# Side-chain swaps in a minibinder against a DUF1858 domain

A helix that exposes greasy side chains beside acidic ones poses a double problem: a binder must cover the nonpolar surface without stranding the neighbouring charges away from water. Such a site, on a DUF1858 domain-containing protein from Actinomycetota, was the target of a 92-residue helical minibinder. All structures and changes in binding described here were computed, and none was measured.

Target sequence: MARFTREMSIFEALAAHPGAREVFERHGMACSLCIGAQSETIEAGAILHQVDPDEVVAELNRLPEPGAGGEEGDARAEGGARGPR

Starting binder: SNFMSEEEIEEKIRFIAKQLGLSEREVEEVRRVVKSPDFQDLVELLYRRRISEYHLVRRRVRRLFPHLMERVIKALALLMLMMIRAEMRANQ

Co-folded model of the target and the binder:
Amino acid sequence: MARFTREMSIFEALAAHPGAREVFERHGMACSLCIGAQSETIEAGAILHQVDPDEVVAELNRLPEPGAGGEEGDARAEGGARGPR
Amino acid sequence: SNFMSEEEIEEKIRFIAKQLGLSEREVEEVRRVVKSPDFQDLVELLYRRRISEYHLVRRRVRRLFPHLMERVIKALALLMLMMIRAEMRANQ
């Protein structure tokens, strides 16, 4: 059962998983992370940034469940979760 | 009332259509509605009111064109929002 869908809001995705923010950032959707923009669906946010919504959702659904296999401190997540600069 | 060039509008329509799975008939409908006075008047109105949130824009589009399929309404709302946001950025 998919944890993330195109119809889910960006706010809901951010609330559901600590790794979602970096997924959005890697897809060039940093502007969608502003509080006023987070009410948009993942579908709308992705399209507005000229990004394929299915690719974003697929990456979100590949995130490990919180506390299942990816429970790490914030300091380590900052260093390890970003791609090349 | 020209927030984007015709060439840019067509590029956005094609991208949106691909992502929403619009048929060629639905793409032609989007093209026709975009050129209509009702659509253009709504773009100007929402821009002047600084309305730039997708759900609000989609609601206004649905209200104005209640006979269109939701997929077409979504496409029009996304395009309208792109136009409004582009104009807001240009005038900041």

The target's helix presented Glu43, Ala44, Ile47 and Leu48, with Ser39 and Glu40 just before it and Gln50, Val51, Asp52 and Pro53 just after. Arg6 lay nearby. Every swap was made in the binder, and each design was compared with the current lead, initially the starting sequence.

## Design 1

The swaps were Gln19→Lys + Glu53→Asp + Lys74→Met + Leu81→Arg. Gln19 had rested against the target's Ile47, Asp52 and Pro53, with its backbone hydrogen-bonded to Arg6. Glu53 had grazed target Gly36, Lys74 had formed a salt bridge with Glu43, and Leu81 had covered Leu48.

Computed binding fell sharply, and no reliable complex emerged. Losing an ion pair while bringing two positive charges to nonpolar surface was a plausible cause.

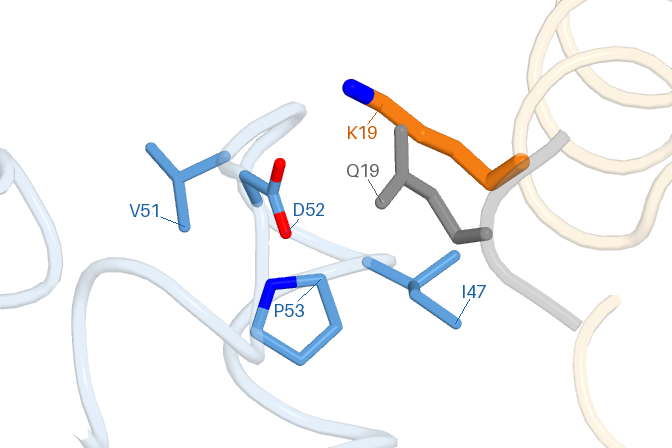
Gln19→Lys near target Ile47, Val51, Asp52 and Pro53, with the old side chain gray, the new one orange and target residues blue. Here and below, any dashes link polar atoms that lie close in one sampled model; the text follows the consensus of the predictions, so the two can differ.

## Design 2

Leu20→Met + Tyr54→Trp + Leu78→Val + Arg85→Ser altered four contacts. On the target, Leu20 had touched Glu43 and Ile47, Tyr54 had lain over Glu40 and Ala44, Leu78 had spanned Ala44, Ile47 and Leu48, and Arg85 had paired with Glu40.

The design ranked far worse, with its placement uncertain. Valine may have been too short to span the helix face, and serine could not replace arginine's charge.

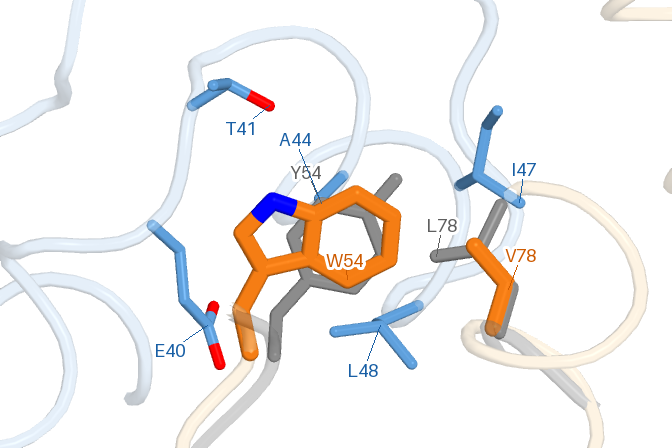
Tyr54→Trp and Leu78→Val, superposed on the earlier pose, near target Glu40, Ala44, Ile47 and Leu48.

## Design 3

In His55→Ile + Lys74→Glu + Leu81→Lys + Arg85→Glu, the histidine had hydrogen-bonded to the backbone of target Ser39. Lys74 and Arg85 had supplied the salt bridges, and Leu81 had met target Leu48.

The combination was predicted to be damaging. Ile55 touched Ser39 without a hydrogen bond, and Lys81 still reached Leu48. Glu74 sat close to the like-charged Glu43, while Glu85 made no lasting contact. Reversing both charges opposite an acidic surface probably contributed to the loss.

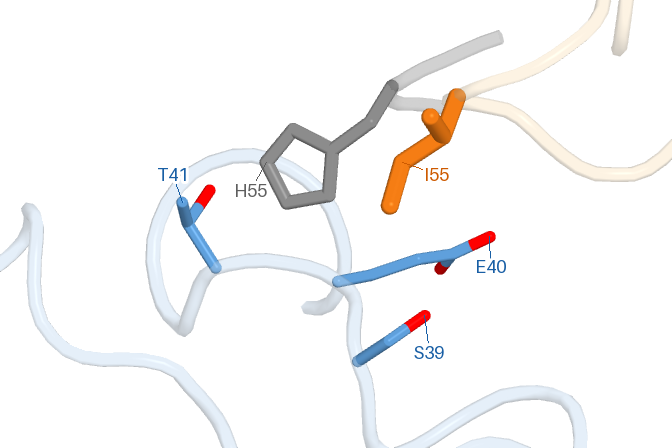
His55→Ile beside target Ser39, Glu40 and Thr41.

## Design 4

Phe15→Thr + Met82→Phe changed two nonpolar residues. Phe15, in the binder's first helix, had covered the target's Ile47, Gln50 and Val51. Met82, in the fifth, had touched Ile47 and Leu48.

Computed binding went down. Thr15 had no persistent target contact, and Phe82 reached only Leu48. Both positions had thus withdrawn from Ile47, which suggested that too much nonpolar surface was left uncovered.

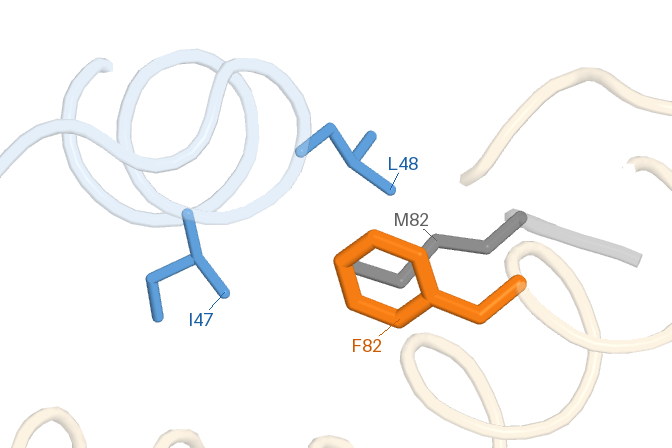
Met82→Phe next to target Ile47 and Leu48.

## Design 5

Lys12→Arg + Phe15→Ala + Leu20→Val fell entirely within the first helix. Lys12 had only brushed target Gln50, whereas Phe15 and Leu20 had both pressed against Ile47.

The modelled interface deteriorated severely, leaving no dependable binding geometry. Shortening two side chains around the same isoleucine would be expected to open a gap, a likelier cause than the conservative swap at position 12.

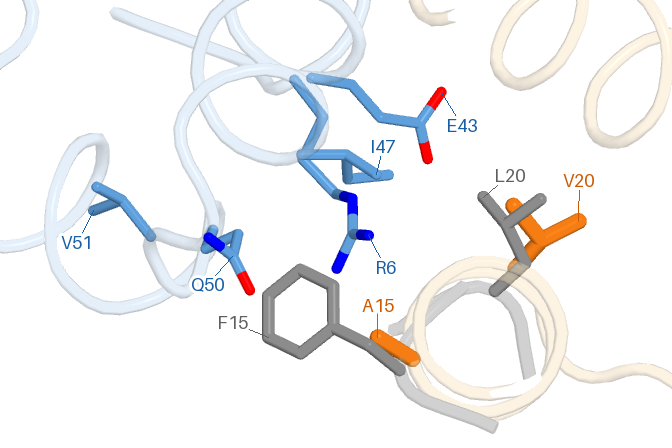
Leu20→Val and Phe15→Ala around target Glu43, Ile47, Gln50 and Val51.

## Design 6

Next came Phe15→Met + Leu20→Phe + Tyr54→His + Arg85→Met. The first two residues had shared target Ile47. Tyr54 had covered the target's Glu40 and Ala44, and Arg85 had balanced the charge of Glu40.

This design ranked much worse and could not be positioned with confidence. Nonpolar character was preserved around Ile47, but the shapes may not have fitted, and Glu40 lost its cationic partner.

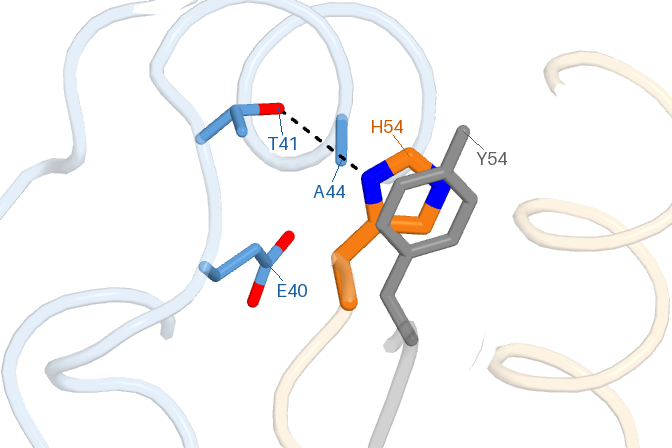
Tyr54→His near target Glu40, Thr41 and Ala44.

## Design 7

Phe15→Tyr + Glu53→Leu + Leu78→Phe involved the ring over the target's Ile47, Gln50 and Val51, a loop residue skimming Gly36, and the leucine facing Ala44, Ile47 and Leu48.

A large drop in computed binding followed, with no trustworthy pose. A rigid ring at position 78 may have crowded the target helix, and the added hydroxyl at position 15 may have been costly to bury.

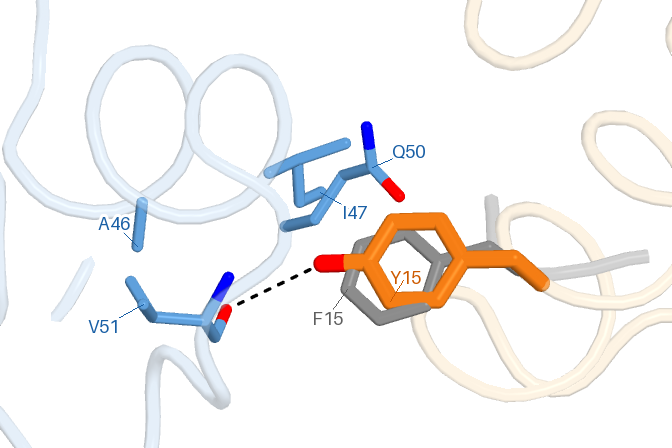
Phe15→Tyr beside target Ala46, Ile47, Gln50 and Val51.

## Design 8

Leu78→Pro + Met82→Lys + Arg85→Leu ran along the fifth helix. Leu78 and Met82 had both contacted the target's Ile47 and Leu48, and Arg85 had bridged to Glu40.

The swaps were predicted to be highly damaging, and the binder found no convincing placement. Proline lacks the amide hydrogen that a helix needs, so it probably distorted this segment. The other two swaps offered charge to nonpolar surface and a hydrocarbon to an acid.

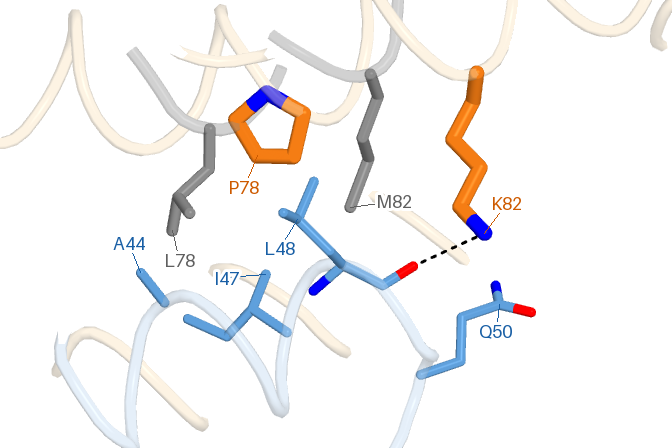
Leu78→Pro and Met82→Lys opposite target Ala44, Ile47, Leu48 and Gln50.

## Design 9

Tyr54→Lys + Tyr54's neighbour His55→Ala + Arg85→Lys addressed the start of the target helix. Tyr54 had lain against target Glu40 and Ala44, His55 had bonded to the Ser39 backbone, and Arg85 had paired with Glu40.

The design ranked far below the current lead, and its docking was unresolved. Extra positive charge near Glu40 apparently could not make up for the lost ring and hydrogen bond.

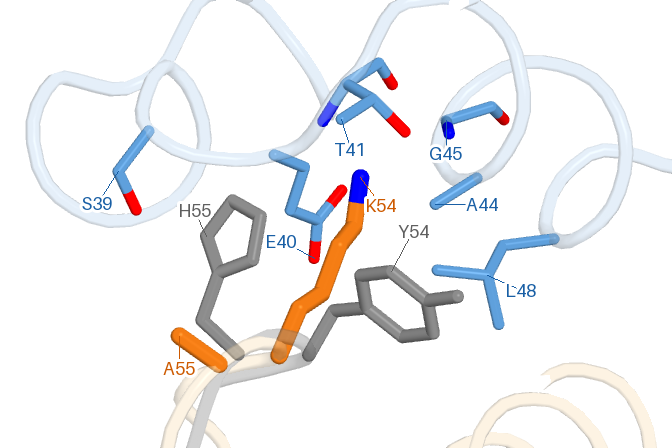
Tyr54→Lys and His55→Ala, superposed on the earlier pose, near target Ser39, Glu40 and Ala44.

## Design 10

His55→Asn + Leu81→Val introduced two smaller residues. His55 had hydrogen-bonded to the backbone of target Ser39, and Leu81 had leaned on Leu48.

Computed binding went up, and this design became the current lead. Asn55 kept the hydrogen bond and Val81 kept the Leu48 contact. The binder's Glu53 also gained a hydrogen bond to Ser39, although it now lay near the like-charged Glu40. The compact amide may have let the adjoining loop settle closer, but neither swap was tested alone.

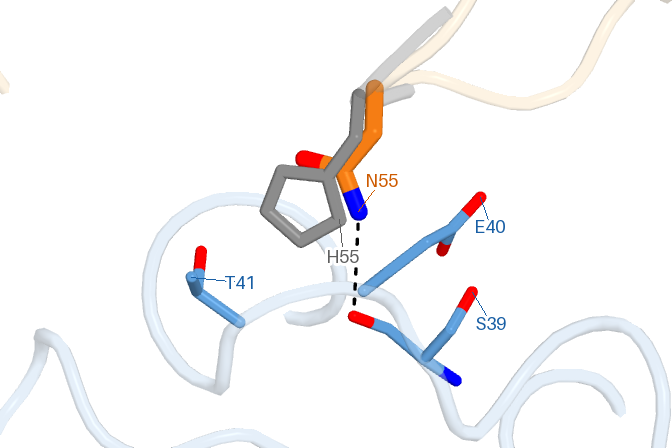
His55→Asn beside target Ser39, Glu40 and Thr41.

## Design 11

In Gln19→Arg + Leu20→Trp + Arg85→Asn, Gln19 had sat against the target's Ile47, Asp52 and Pro53, Leu20 against Glu43 and Ile47, and Arg85 opposite Glu40.

The modelled interface deteriorated, and the binder adopted a different pose. Arg19 moved to the target's Leu48 and His49. Trp20 touched Ile47 and Leu48, bonding to the latter's backbone, while Asn85 hydrogen-bonded to Thr41. The two bulkier residues may not have fitted the original arrangement.

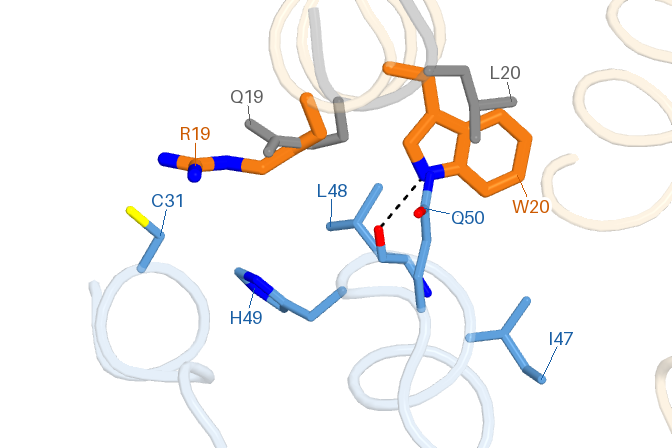
Gln19→Arg and Leu20→Trp near target Ile47, Leu48 and His49, with the old binder superposed on the new pose.

## Design 12

The swaps were Phe15→Ile + Gln19→Leu + Val27→Thr + Met82→Phe. Phe15, Gln19 and Met82 had all bordered target Ile47, while Val27 had made no regular target contact.

The set was predicted to be advantageous and was carried forward. Ile15 touched only target Gln50, and Phe82 only Leu48. Leu19 preserved the glutamine's contacts, including the backbone bond to Arg6, and Thr27 stayed off the interface. Since Phe82 had also appeared in the poorer design 4, context mattered. A nonpolar leucine between Ile47 and Pro53 plausibly offset the contacts lost elsewhere.

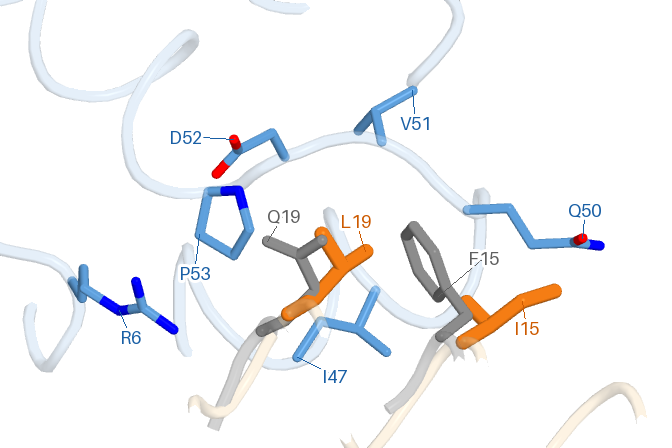
Gln19→Leu and Phe15→Ile near target Arg6, Ile47, Gln50, Asp52 and Pro53.

## Design 13

Leu20→Tyr + Tyr54→Leu + Phe82→Val + Arg85→Lys redistributed the aromatic rings. On the target, Leu20 had met Glu43 and Ile47, Tyr54 had met Glu40 and Ala44, Phe82 had covered Leu48, and Arg85 had paired with Glu40.

Computed binding dropped steeply, without a credible complex. A ring may have crowded position 20 while smaller residues left surface bare at 54 and 82.

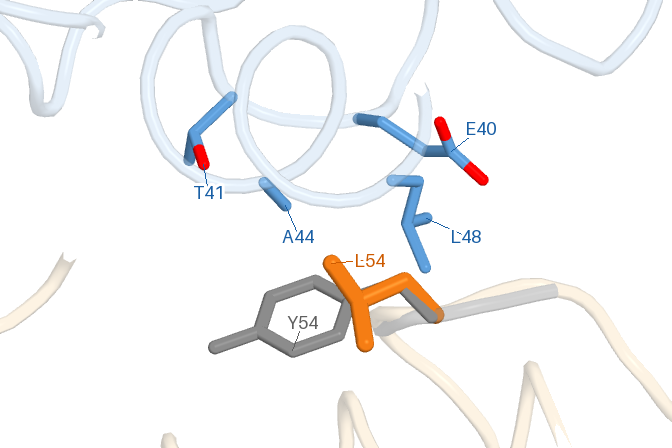
Tyr54→Leu, superposed on the earlier pose, near target Glu40, Thr41, Ala44 and Leu48.

## Design 14

Lys12→Arg + Leu19→Met + Lys74→Glu changed a marginal contact with target Gln50, the leucine against Ile47, Asp52 and Pro53, and the salt bridge to Glu43.

The result ranked far worse, and no pose was well supported. As in design 3, an acid at position 74 would be expected to repel Glu43, although a cost from the flexible methionine could not be excluded.

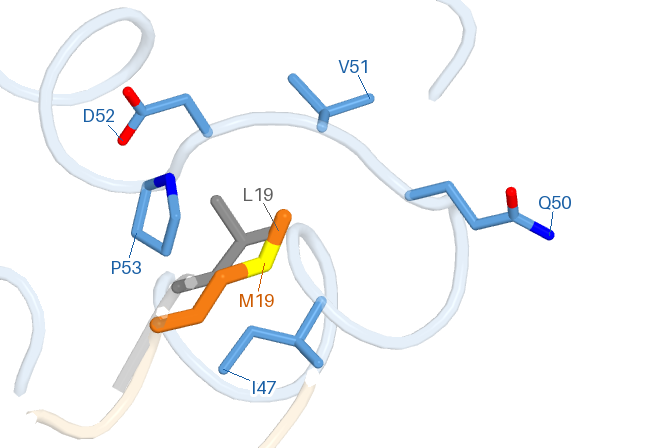
Leu19→Met among target Ile47, Val51, Asp52 and Pro53.

## Design 15

In Leu20→Val + Asn55→Gly + Lys74→Ala + Phe82→Tyr, Leu20 and Lys74 had both engaged target Glu43. Asn55 had bonded to the Ser39 backbone, and Phe82 had rested on Leu48.

The modelled interface deteriorated badly, and the binder's position became uncertain. Removing a salt bridge and a hydrogen-bonding side chain while shortening Leu20 probably stripped away too much at once.

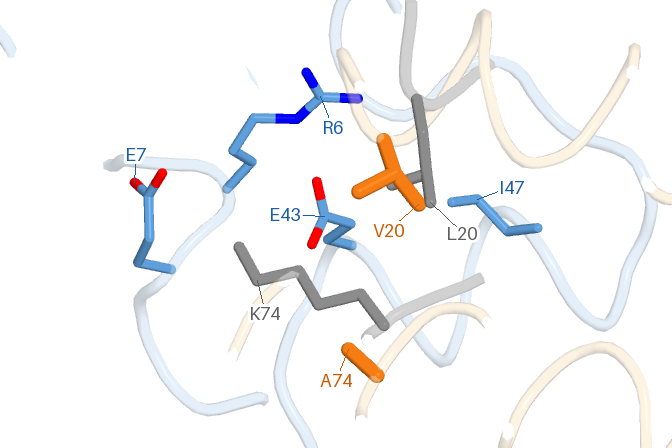
Leu20→Val and Lys74→Ala near target Arg6, Glu43 and Ile47.

## Design 16

Arg14→Lys + Leu19→Phe + Glu53→Gly began with an arginine that had no sustained target contact. Leu19 had touched the target's Ile47, Asp52 and Pro53, and Glu53 had bonded to Ser39 while lying close to Glu40.

This design ranked better and became the current lead. Phe19 kept the earlier contacts and added target Val51, while Lys14 remained uninvolved. Gly53 only grazed Glu40, and Asn55 gained a further hydrogen bond to Ser39. Broader nonpolar coverage and relief of repulsion between the acids may both have helped.

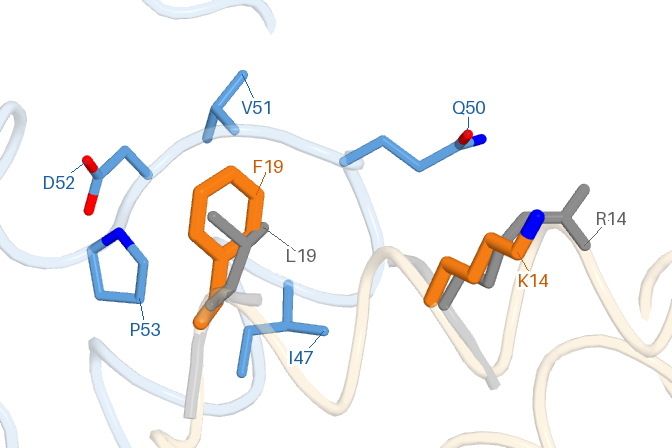
Leu19→Phe and Arg14→Lys, with target Ile47, Gln50, Val51, Asp52 and Pro53.

## Design 17

Lys12→Asn + Tyr54→Lys + Arg85→Phe replaced a lysine that now rested on target Gln50 and two partners of Glu40. Tyr54 had covered that acid and Ala44, also bonding to Glu40 through its own backbone, and Arg85 had supplied the salt bridge.

The swaps were predicted to be severely damaging, and no reliable pose remained. The ring and the positive charge apparently could not trade places around Glu40.

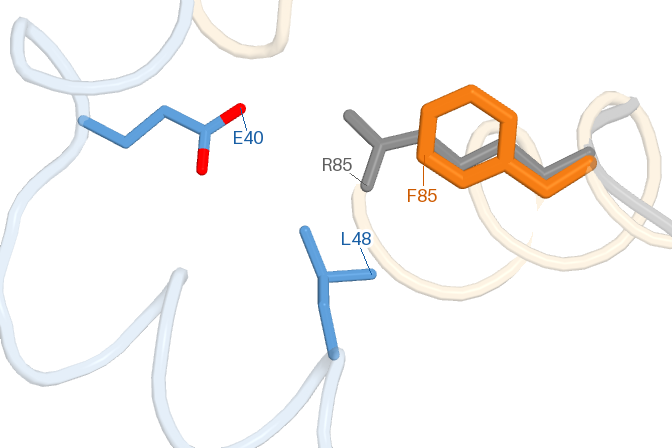
Arg85→Phe, superposed on the earlier pose, near target Glu40 and Leu48.

## Design 18

Lys12→Pro + Phe82→Gly removed two side chains that had touched target Gln50. Phe82 had also covered Leu48.

Computed binding declined. Pro12 made no consistent contact, and Gly82 scarcely reached Leu48. Lost coverage was a likely reason, perhaps compounded by placing two poor helix formers within helices.

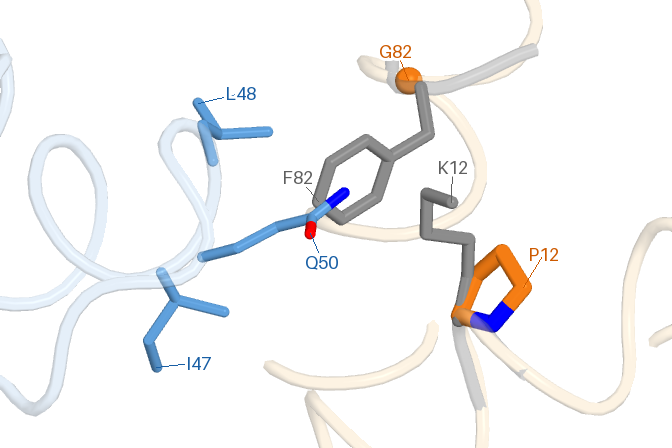
Phe82→Gly and Lys12→Pro near target Ile47, Leu48 and Gln50.

## Design 19

In Ile15→Tyr + Leu20→Lys + Gly53→Arg + Asn55→Arg, Ile15 had touched target Gln50 and Leu20 had touched Glu43 and Ile47. Gly53 had skimmed Glu40, and Asn55 had hydrogen-bonded to Ser39.

The design ranked far worse despite several new contacts. Tyr15 reached the target's Ile47 and bonded to the Val51 backbone, Phe82 also met Ile47, and Lys20 paired with Glu43. Arg53 touched Gly36, and Arg55 kept only the bond to the Ser39 backbone. However, Lys74 and Arg85 lost their salt bridges, Phe19 lost Val51, and position 20 left Ile47. The added cations seemed to disrupt more than they contributed.

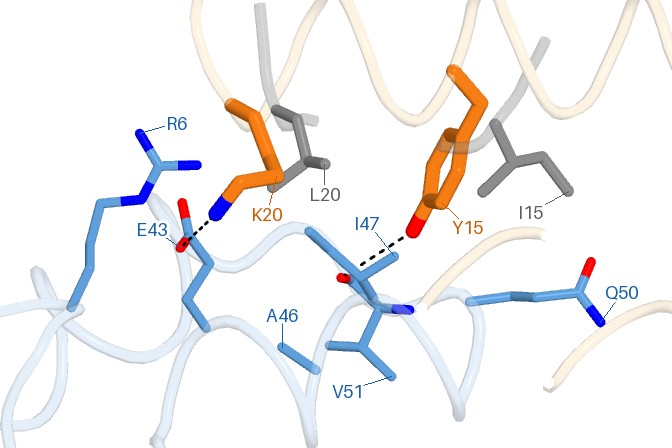
Ile15→Tyr and Leu20→Lys near target Glu43, Ile47, Gln50 and Val51.

## What the predictions favor

Design 16 was the best overall, combining its swaps with those retained from designs 10 and 12. It ranked far better than the starting binder and had a confidently predicted interface.

Final binder: SNFMSEEEIEEKIKIIAKFLGLSERETEEVRRVVKSPDFQDLVELLYRRRISGYNLVRRRVRRLFPHLMERVIKALALLMVFMIRAEMRANQ

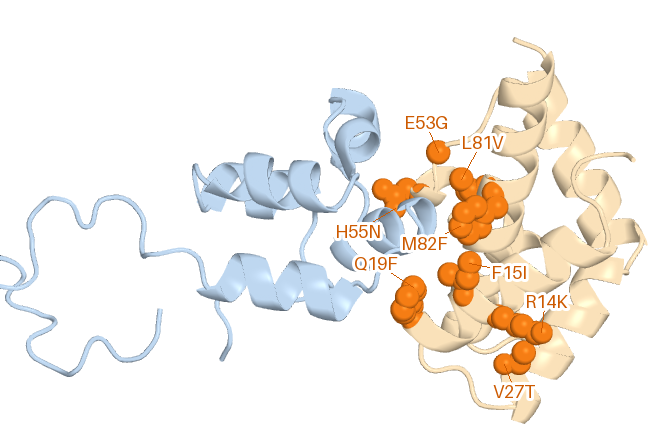
The final complex, with the target pale blue, the binder pale orange and side chains that differ from the start as orange spheres.

The predictions favored nonpolar coverage of the target's Ala44, Ile47 and Leu48 by the binder's Leu20, Leu78, Val81 and Phe82. Phe19 extended that coverage to target Val51 and Pro53 while its backbone bonded to Arg6, and the binder's Lys12 and Ile15 lined Gln50.

At the polar edge, the favored arrangement set binder Lys74 against target Glu43 and binder Arg85 against Glu40. Tyr54 lay over the target's Glu40 and Ala44, and a small amide at position 55 bonded to Ser39, with glycine instead of an acid at 53.

Every design that replaced Leu20, Tyr54, Lys74, Leu78 or Arg85 ranked worse, although swaps always came in groups and individual roles remained inferences. The predictions argued against acids facing the target's glutamates, charges on its nonpolar patch, proline or glycine within contact helices, and new contacts gained at the expense of the two salt bridges.